# A minibinder at the surface of an Acidobacteriota cupin

The target was a cupin type-1 domain-containing protein from an Acidobacteriota bacterium, possibly just one domain of the full protein. Its binding site spanned several β-strands and neighbouring loops, facing a helical minibinder of 90 residues.

Target sequence: MSDIRKTVLIGLAIVASGAIWHAKTIAQENSSSGIVTVFDHEKLDASFTKAVSNGGSDLLWSHTSGRGTYNVDTHSRESVKAACKAEGCSHEGYTTVVYVVSGAATLVIGGTAKTTAPDKFGGQSIQGGESHRISKGDVYIVPPDTLHWYKNVETPFRYLEVPVP

Starting binder: MTREERFKIVNLFRALSPKQPGLPPLSPEEIQSNDLYGEIYQVVKRNDLKKFSDEELAEFVRYIWKEFFDAPAPEEKEKELVRRIKEVLA

Co-folded model of the target and the binder:
Amino acid sequence: MSDIRKTVLIGLAIVASGAIWHAKTIAQENSSSGIVTVFDHEKLDASFTKAVSNGGSDLLWSHTSGRGTYNVDTHSRESVKAACKAEGCSHEGYTTVVYVVSGAATLVIGGTAKTTAPDKFGGQSIQGGESHRISKGDVYIVPPDTLHWYKNVETPFRYLEVPVP
Amino acid sequence: MTREERFKIVNLFRALSPKQPGLPPLSPEEIQSNDLYGEIYQVVKRNDLKKFSDEELAEFVRYIWKEFFDAPAPEEKEKELVRRIKEVLA
């Protein structure tokens, strides 16, 4: 079979050349800081500061690929007034990983939305759910479509939020 | 109202916000993940603002300011918001 012999000879030459190029490419990429995104302490603090005047959050990082859009958001809550007025306290179709950077709160998770009567504009509150005290250094994970809110907030309550599609 | 109209209205409240006026608009994705503007979006979504009278729109603007900005809406900004909301919904 002449094709097998050609393939083996070409394979050996390709493997030798590929190994040299492969090792060089791997070494260059492994030494390059350009393939790593780092947010140092000062950049994180700046993002949390922007979050204060940006409605409580800042889009620190975003990446779109064939698997969807991946975000890292900073959140800063400066007030103890935190009752959710709307269904915006759930994440439709994705899991949310949260890391608490500062402060503390009571996380109430898994409740149901109830229209607040006699609110003319149909304000809602979350009824029920389970309470968990969370503070600096804690991680919690919010399942898709799960209502959650914070009470008894120790300000500034700051957290990183990573929605996972 | 259409989904696009709702996002435009939320961005009107953001542009005239008492804290940092003139902020650039948020994308739909940013609105949905934002603590403040995500909640405002849900209130906008639940109300058929196209059916509101001018006075009902003014009441709605005052409600958003009181509930989400913790401040009374200045008369000038209330009138501007009512006008611009009507332009979006026209």

All structures and binding effects here, however plausible, were computed rather than measured. Each variant carried one edit to the binder and was compared with the baseline, the best design up to that point.

## Helices 1 and 2

The edit p.Glu29Asp shortened a helix 2 side chain that only grazed the target's Thr69 and Asn71. Predicted engagement of the target persisted essentially unchanged, and the baseline stayed. Asp29 made no steady contact, suggesting that the glutamate had contributed little.

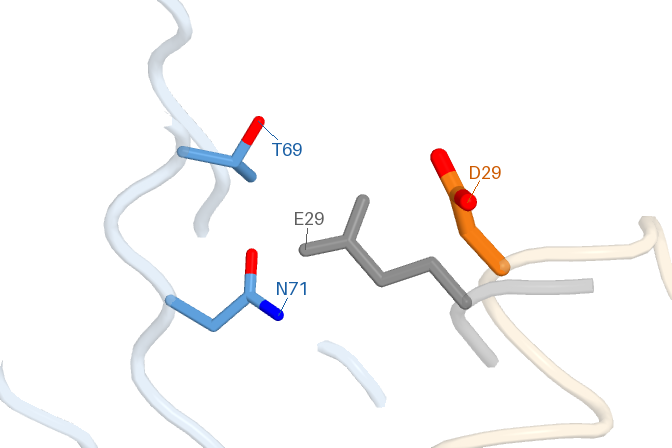
The p.Glu29Asp edit beside target Thr69 and Asn71, with the old side chain gray, the new one orange and target residues blue. Each close-up shows one of several predicted models, with close polar atoms joined by dashes; the text follows the consensus of the predictions, so the two can differ.

In helix 1, p.Arg14Leu replaced an arginine that hydrogen-bonded to the target's Asn54. Predicted binding weakened relative to the baseline, so Arg14 was retained. The variant had no reliable bound pose. Leucine's side chain cannot hydrogen-bond, which may explain the loss.

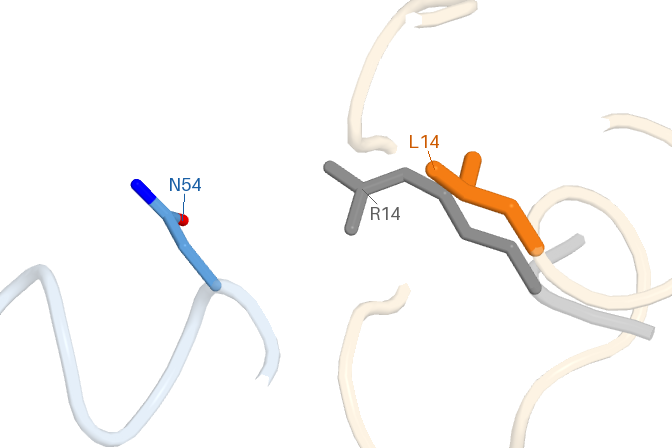
The p.Arg14Leu edit beside target Asn54.

## Helix 3 and the outlying loop

Binder Asp35, at the start of helix 3, hydrogen-bonded to the target's His75 and formed a salt bridge with its Arg77. For p.Asp35Ser, predicted binding was lower, and the edit was dropped. Serine kept the His75 bond but lost the salt bridge, apparently offering nothing in exchange. A separate bridge, from binder Asp70 to target Lys81, also disappeared.

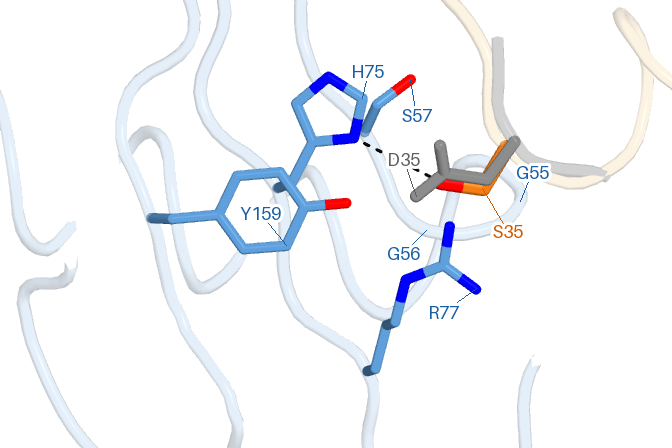
The p.Asp35Ser edit among target Gly55, Gly56, Ser57, His75 and Arg77.

Next, p.Asp35Trp put a large aromatic ring in place of that same partner of His75 and Arg77. It was expected to weaken the complex greatly and was discarded. No dependable pose emerged, probably because the indole was too big for the space.

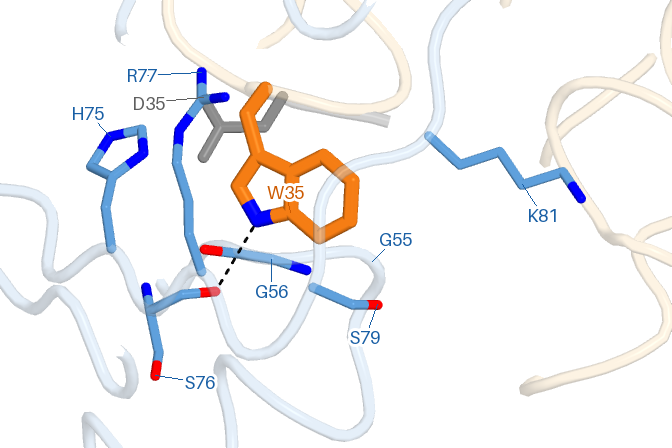
The p.Asp35Trp edit near target Gly55, Gly56, His75 and Arg77.

In the loop after helix 4, p.Asp70Gln neutralized the binder's salt-bridge partner for target Lys81. Modelled engagement remained about the same, leaving the baseline in place. Gln70 found no lasting contact, and binder Gln42 slipped off target Gly88. The bridge seemed dispensable, as exposed ion pairs often are.

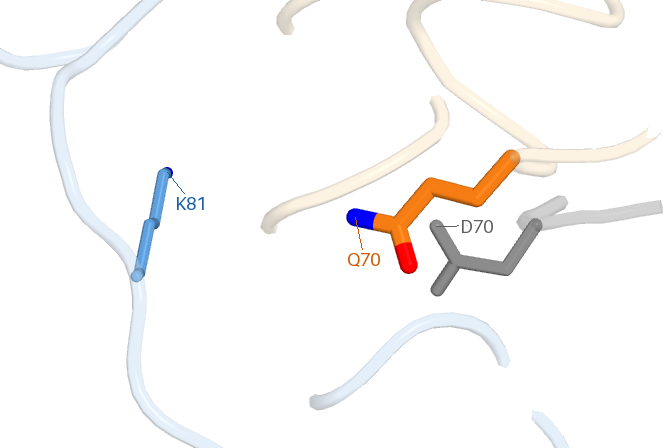
The p.Asp70Gln edit beside target Lys81.

Back in helix 3, p.Tyr37Arg replaced a ring resting against the target's Gly55. The prediction was weaker binding than the baseline, and the edit was set aside. The variant's placement was uncertain, so contacts could not explain this, although a long, charged side chain may have fitted poorly beside the loop.

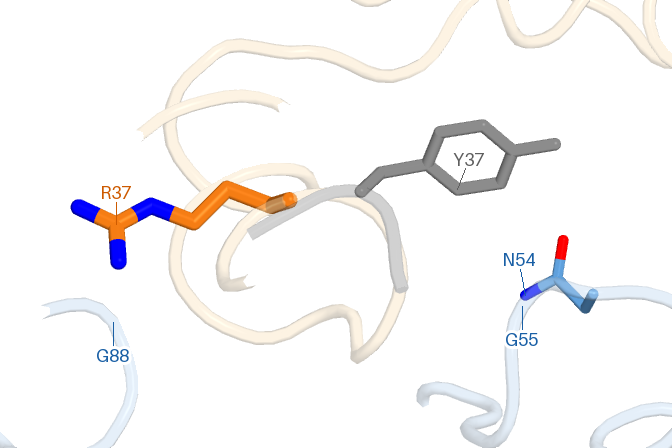
The p.Tyr37Arg variant laid onto the earlier design's pose, with target Asn54, Gly55 and Gly88.

Binder Leu36 lay against the target's Gly55, and their backbones shared a hydrogen bond. For p.Leu36Tyr, computed binding was far lower, so leucine stayed. The variant could not be placed with confidence. Glycine lets a partner approach very closely, and tyrosine's rigid ring may have prevented that approach.

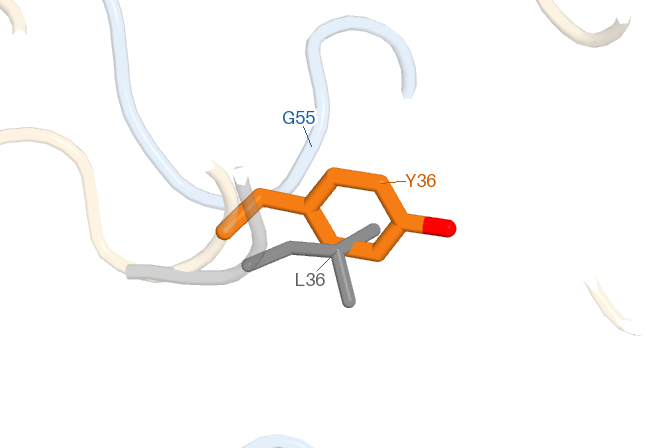
The p.Leu36Tyr edit beside target Gly55.

With p.Asp35Tyr, a phenol replaced the carboxylate that engaged target His75 and Arg77. This edit was expected to weaken the complex severely and was not kept. As with tryptophan, there was no convincing pose, reinforcing the inference that position 35 had little room.

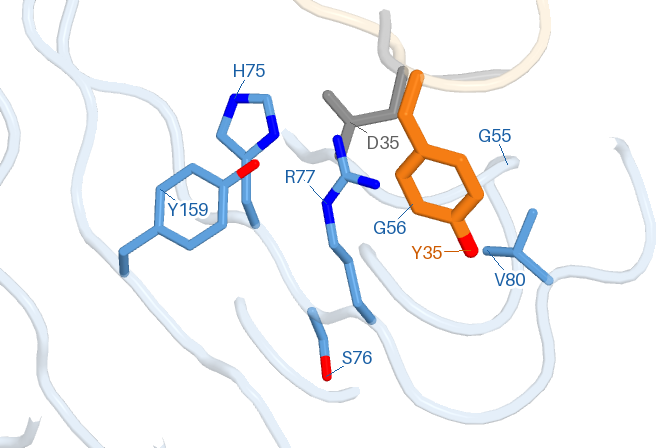
The p.Asp35Tyr edit near target Gly55, Gly56, His75, Arg77 and Tyr159.

## The strand surface and the glycine loop

The edit p.Glu29Leu made the helix 2 side chain that brushed target Thr69 and Asn71 hydrophobic. Predicted engagement intensified, and this variant became the baseline. Leu29 nestled against the target's Thr69, Asn71, Tyr94 and Pro163, probably burying a partly nonpolar patch that neither acidic residue had suited. Target Glu92 also gained a salt bridge from binder Arg3, plus packing and a hydrogen bond to its backbone from binder Gln32. Binder Gln42 lost contact with target Gly88.

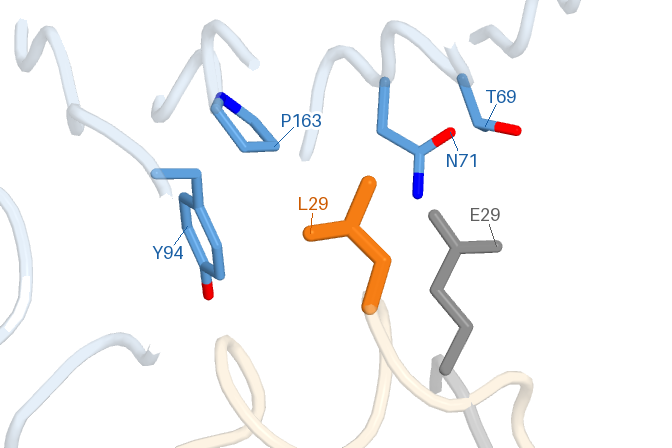
The p.Glu29Leu edit among target Thr69, Asn71, Tyr94 and Pro163.

On this baseline, p.Leu36Ile swapped in an isomer of the leucine that packed and backbone-bonded against target Gly55. Binding was predicted to weaken, and the edit was dropped. Ile36 kept both interactions, so the contacts did not explain the difference. Branching nearer the backbone may have suited the helix or the close fit less well.

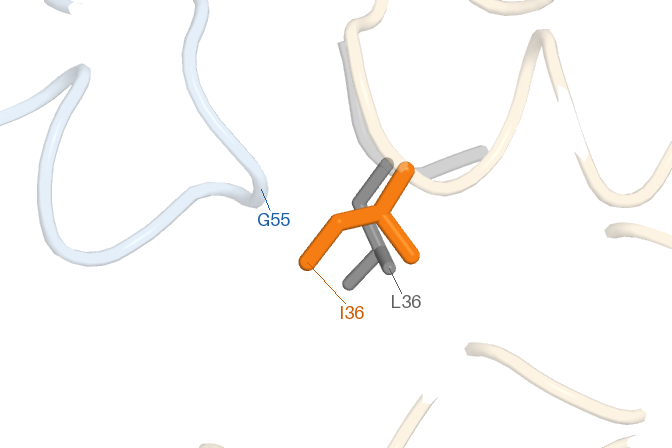
The p.Leu36Ile edit beside target Gly55.

Binder Asp35 now packed against the target's Gly56 and Arg77 and made a backbone hydrogen bond with Gly55, alongside its His75 bond and Arg77 salt bridge. For p.Asp35Pro, predicted binding was higher, and this variant became the baseline. Pro35 gave up those polar interactions and sat against target Gly56, Ser57, His75 and Arg77, while binder Glu39 gained a hydrogen bond to the backbone of target Ala86. Proline is compact and well suited to the start of a helix. Its fit and rigidity plausibly repaid the lost charge, as serine and the aromatics had not.

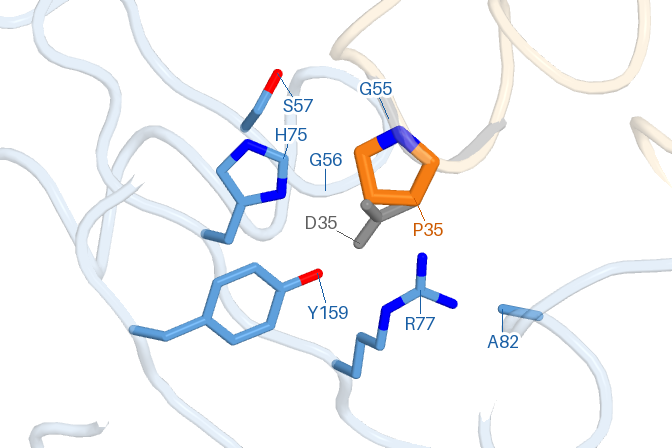
The p.Asp35Pro edit among target Gly55, Gly56, Ser57, His75 and Arg77.

The edit p.Tyr37Ala removed a binder ring that by then only skimmed the target's Asn54. It was expected to strengthen the complex and was carried into the baseline. Ala37 had no steady target contact, but binder Arg14 gained a hydrogen bond to the Asn54 backbone. Meanwhile, binder Gln20 lost its hold on target Ser53 and Asn54, and Pro35 left target Ser57. The benefit was probably indirect: unlike tyrosine or arginine, a small side chain may have let the surroundings settle closer.

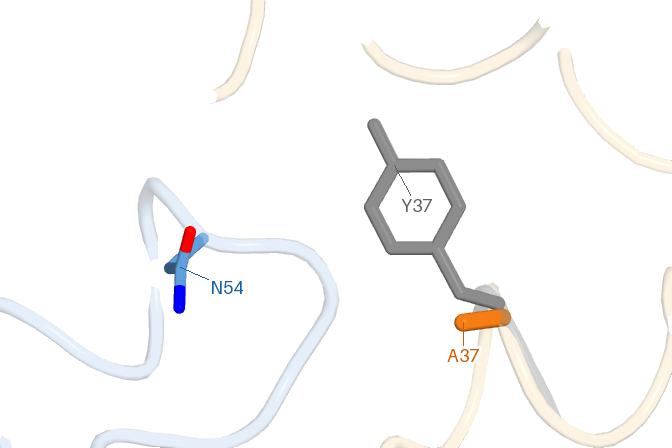
The p.Tyr37Ala edit beside target Asn54.

## The rim around target Glu92 and Ser53

In helix 2, p.Gln32Lys replaced a glutamine that hydrogen-bonded to the backbone of target Glu92 and packed against Glu92 and Tyr94. Modelled engagement waned, so the baseline stood. Lys32 formed a salt bridge with Glu92, but binder Arg3 and Tyr41 lost their bonds to that residue. Leu29 also left target Pro163, while Pro35 regained Ser57. The new ion pair seemingly cost more in surrounding contacts than it supplied.

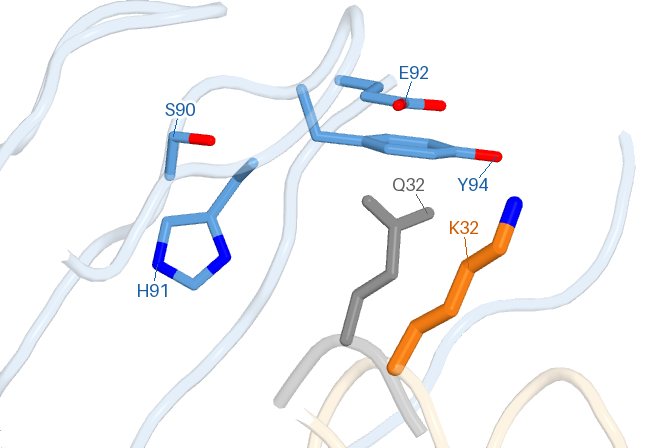
The p.Gln32Lys edit near target Ser90, His91, Glu92 and Tyr94.

The edit p.Gln32Glu gave a negative charge to the same partner of target Glu92 and Tyr94. Predicted binding weakened relative to the baseline, and glutamine was kept. Glu32 sat close to the like-charged Glu92, and binder Tyr41 lost its hydrogen bond and packing there. Repulsion and the loss of the amide donor were likely causes.

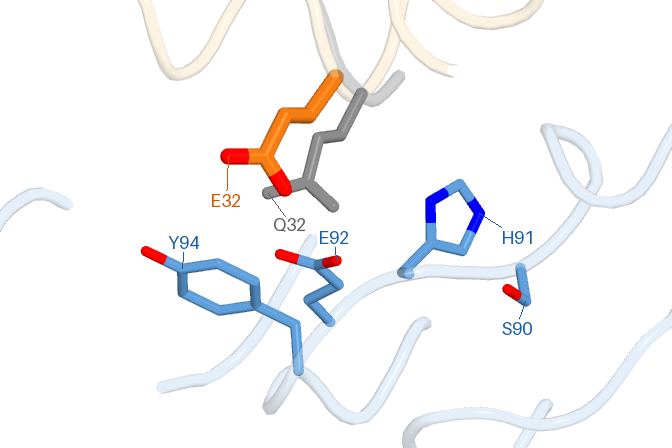
The p.Gln32Glu edit near target Ser90, His91, Glu92 and Tyr94.

In the loop between helices 1 and 2, p.Leu23Lys changed a residue in glancing contact with target Ser53 and Asn54. Computed binding was steady, and the baseline stayed. Lys23 touched both just as lightly, suggesting a peripheral position, although binder Arg14 lost its bond to the Asn54 backbone.

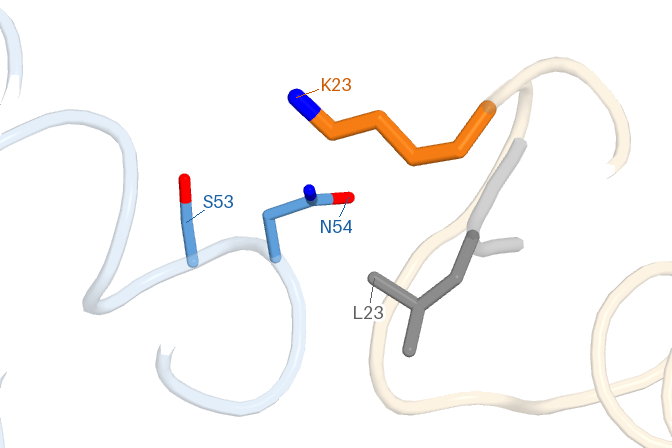
The p.Leu23Lys edit beside target Ser53 and Asn54.

## The whole interface

The best design combined p.Glu29Leu, p.Asp35Pro and p.Tyr37Ala. It was predicted to bind far better than the starting binder, with a confidently modelled interface.

Final binder: MTREERFKIVNLFRALSPKQPGLPPLSPLEIQSNPLAGEIYQVVKRNDLKKFSDEELAEFVRYIWKEFFDAPAPEEKEKELVRRIKEVLA

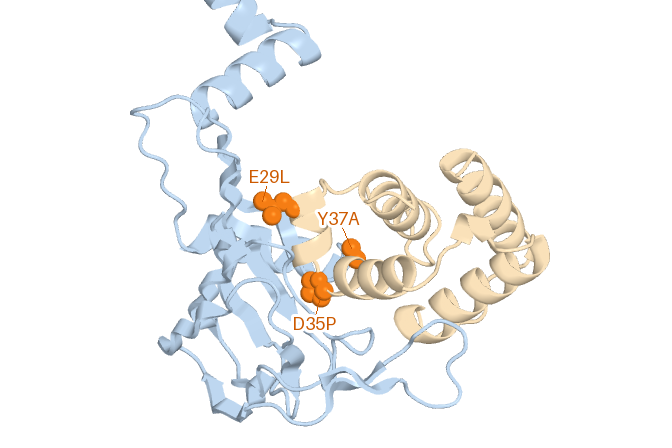
The whole final complex, with the target pale blue, the binder pale orange and side chains that differ from the start as orange spheres.

The predictions favored a close fit against the target's Asn54–Gly56 loop and adjacent strands. On the binder, that meant hydrogen-bonding Arg14 at target Asn54, compact Pro35 against His75 and Arg77, Leu36 against Gly55, and a small residue at 37. They also favored hydrophobic Leu29 on the target's Tyr94–Pro163 patch, and neutral Gln32 at target Glu92, which binder Arg3, Tyr41 and Lys45 engaged as well. Binder Val43, Phe52, Phe60 and Tyr63 enclosed target Phe121 in the model, although no edit tested that cluster.

The predictions disfavored aromatics or serine at binder position 35, tyrosine or isoleucine at 36, arginine at 37, leucine at 14, and either charge at 32. Positions 23 and 70 tolerated the edits tried. Overall, the modelled target rewarded snug packing more consistently than salt bridges.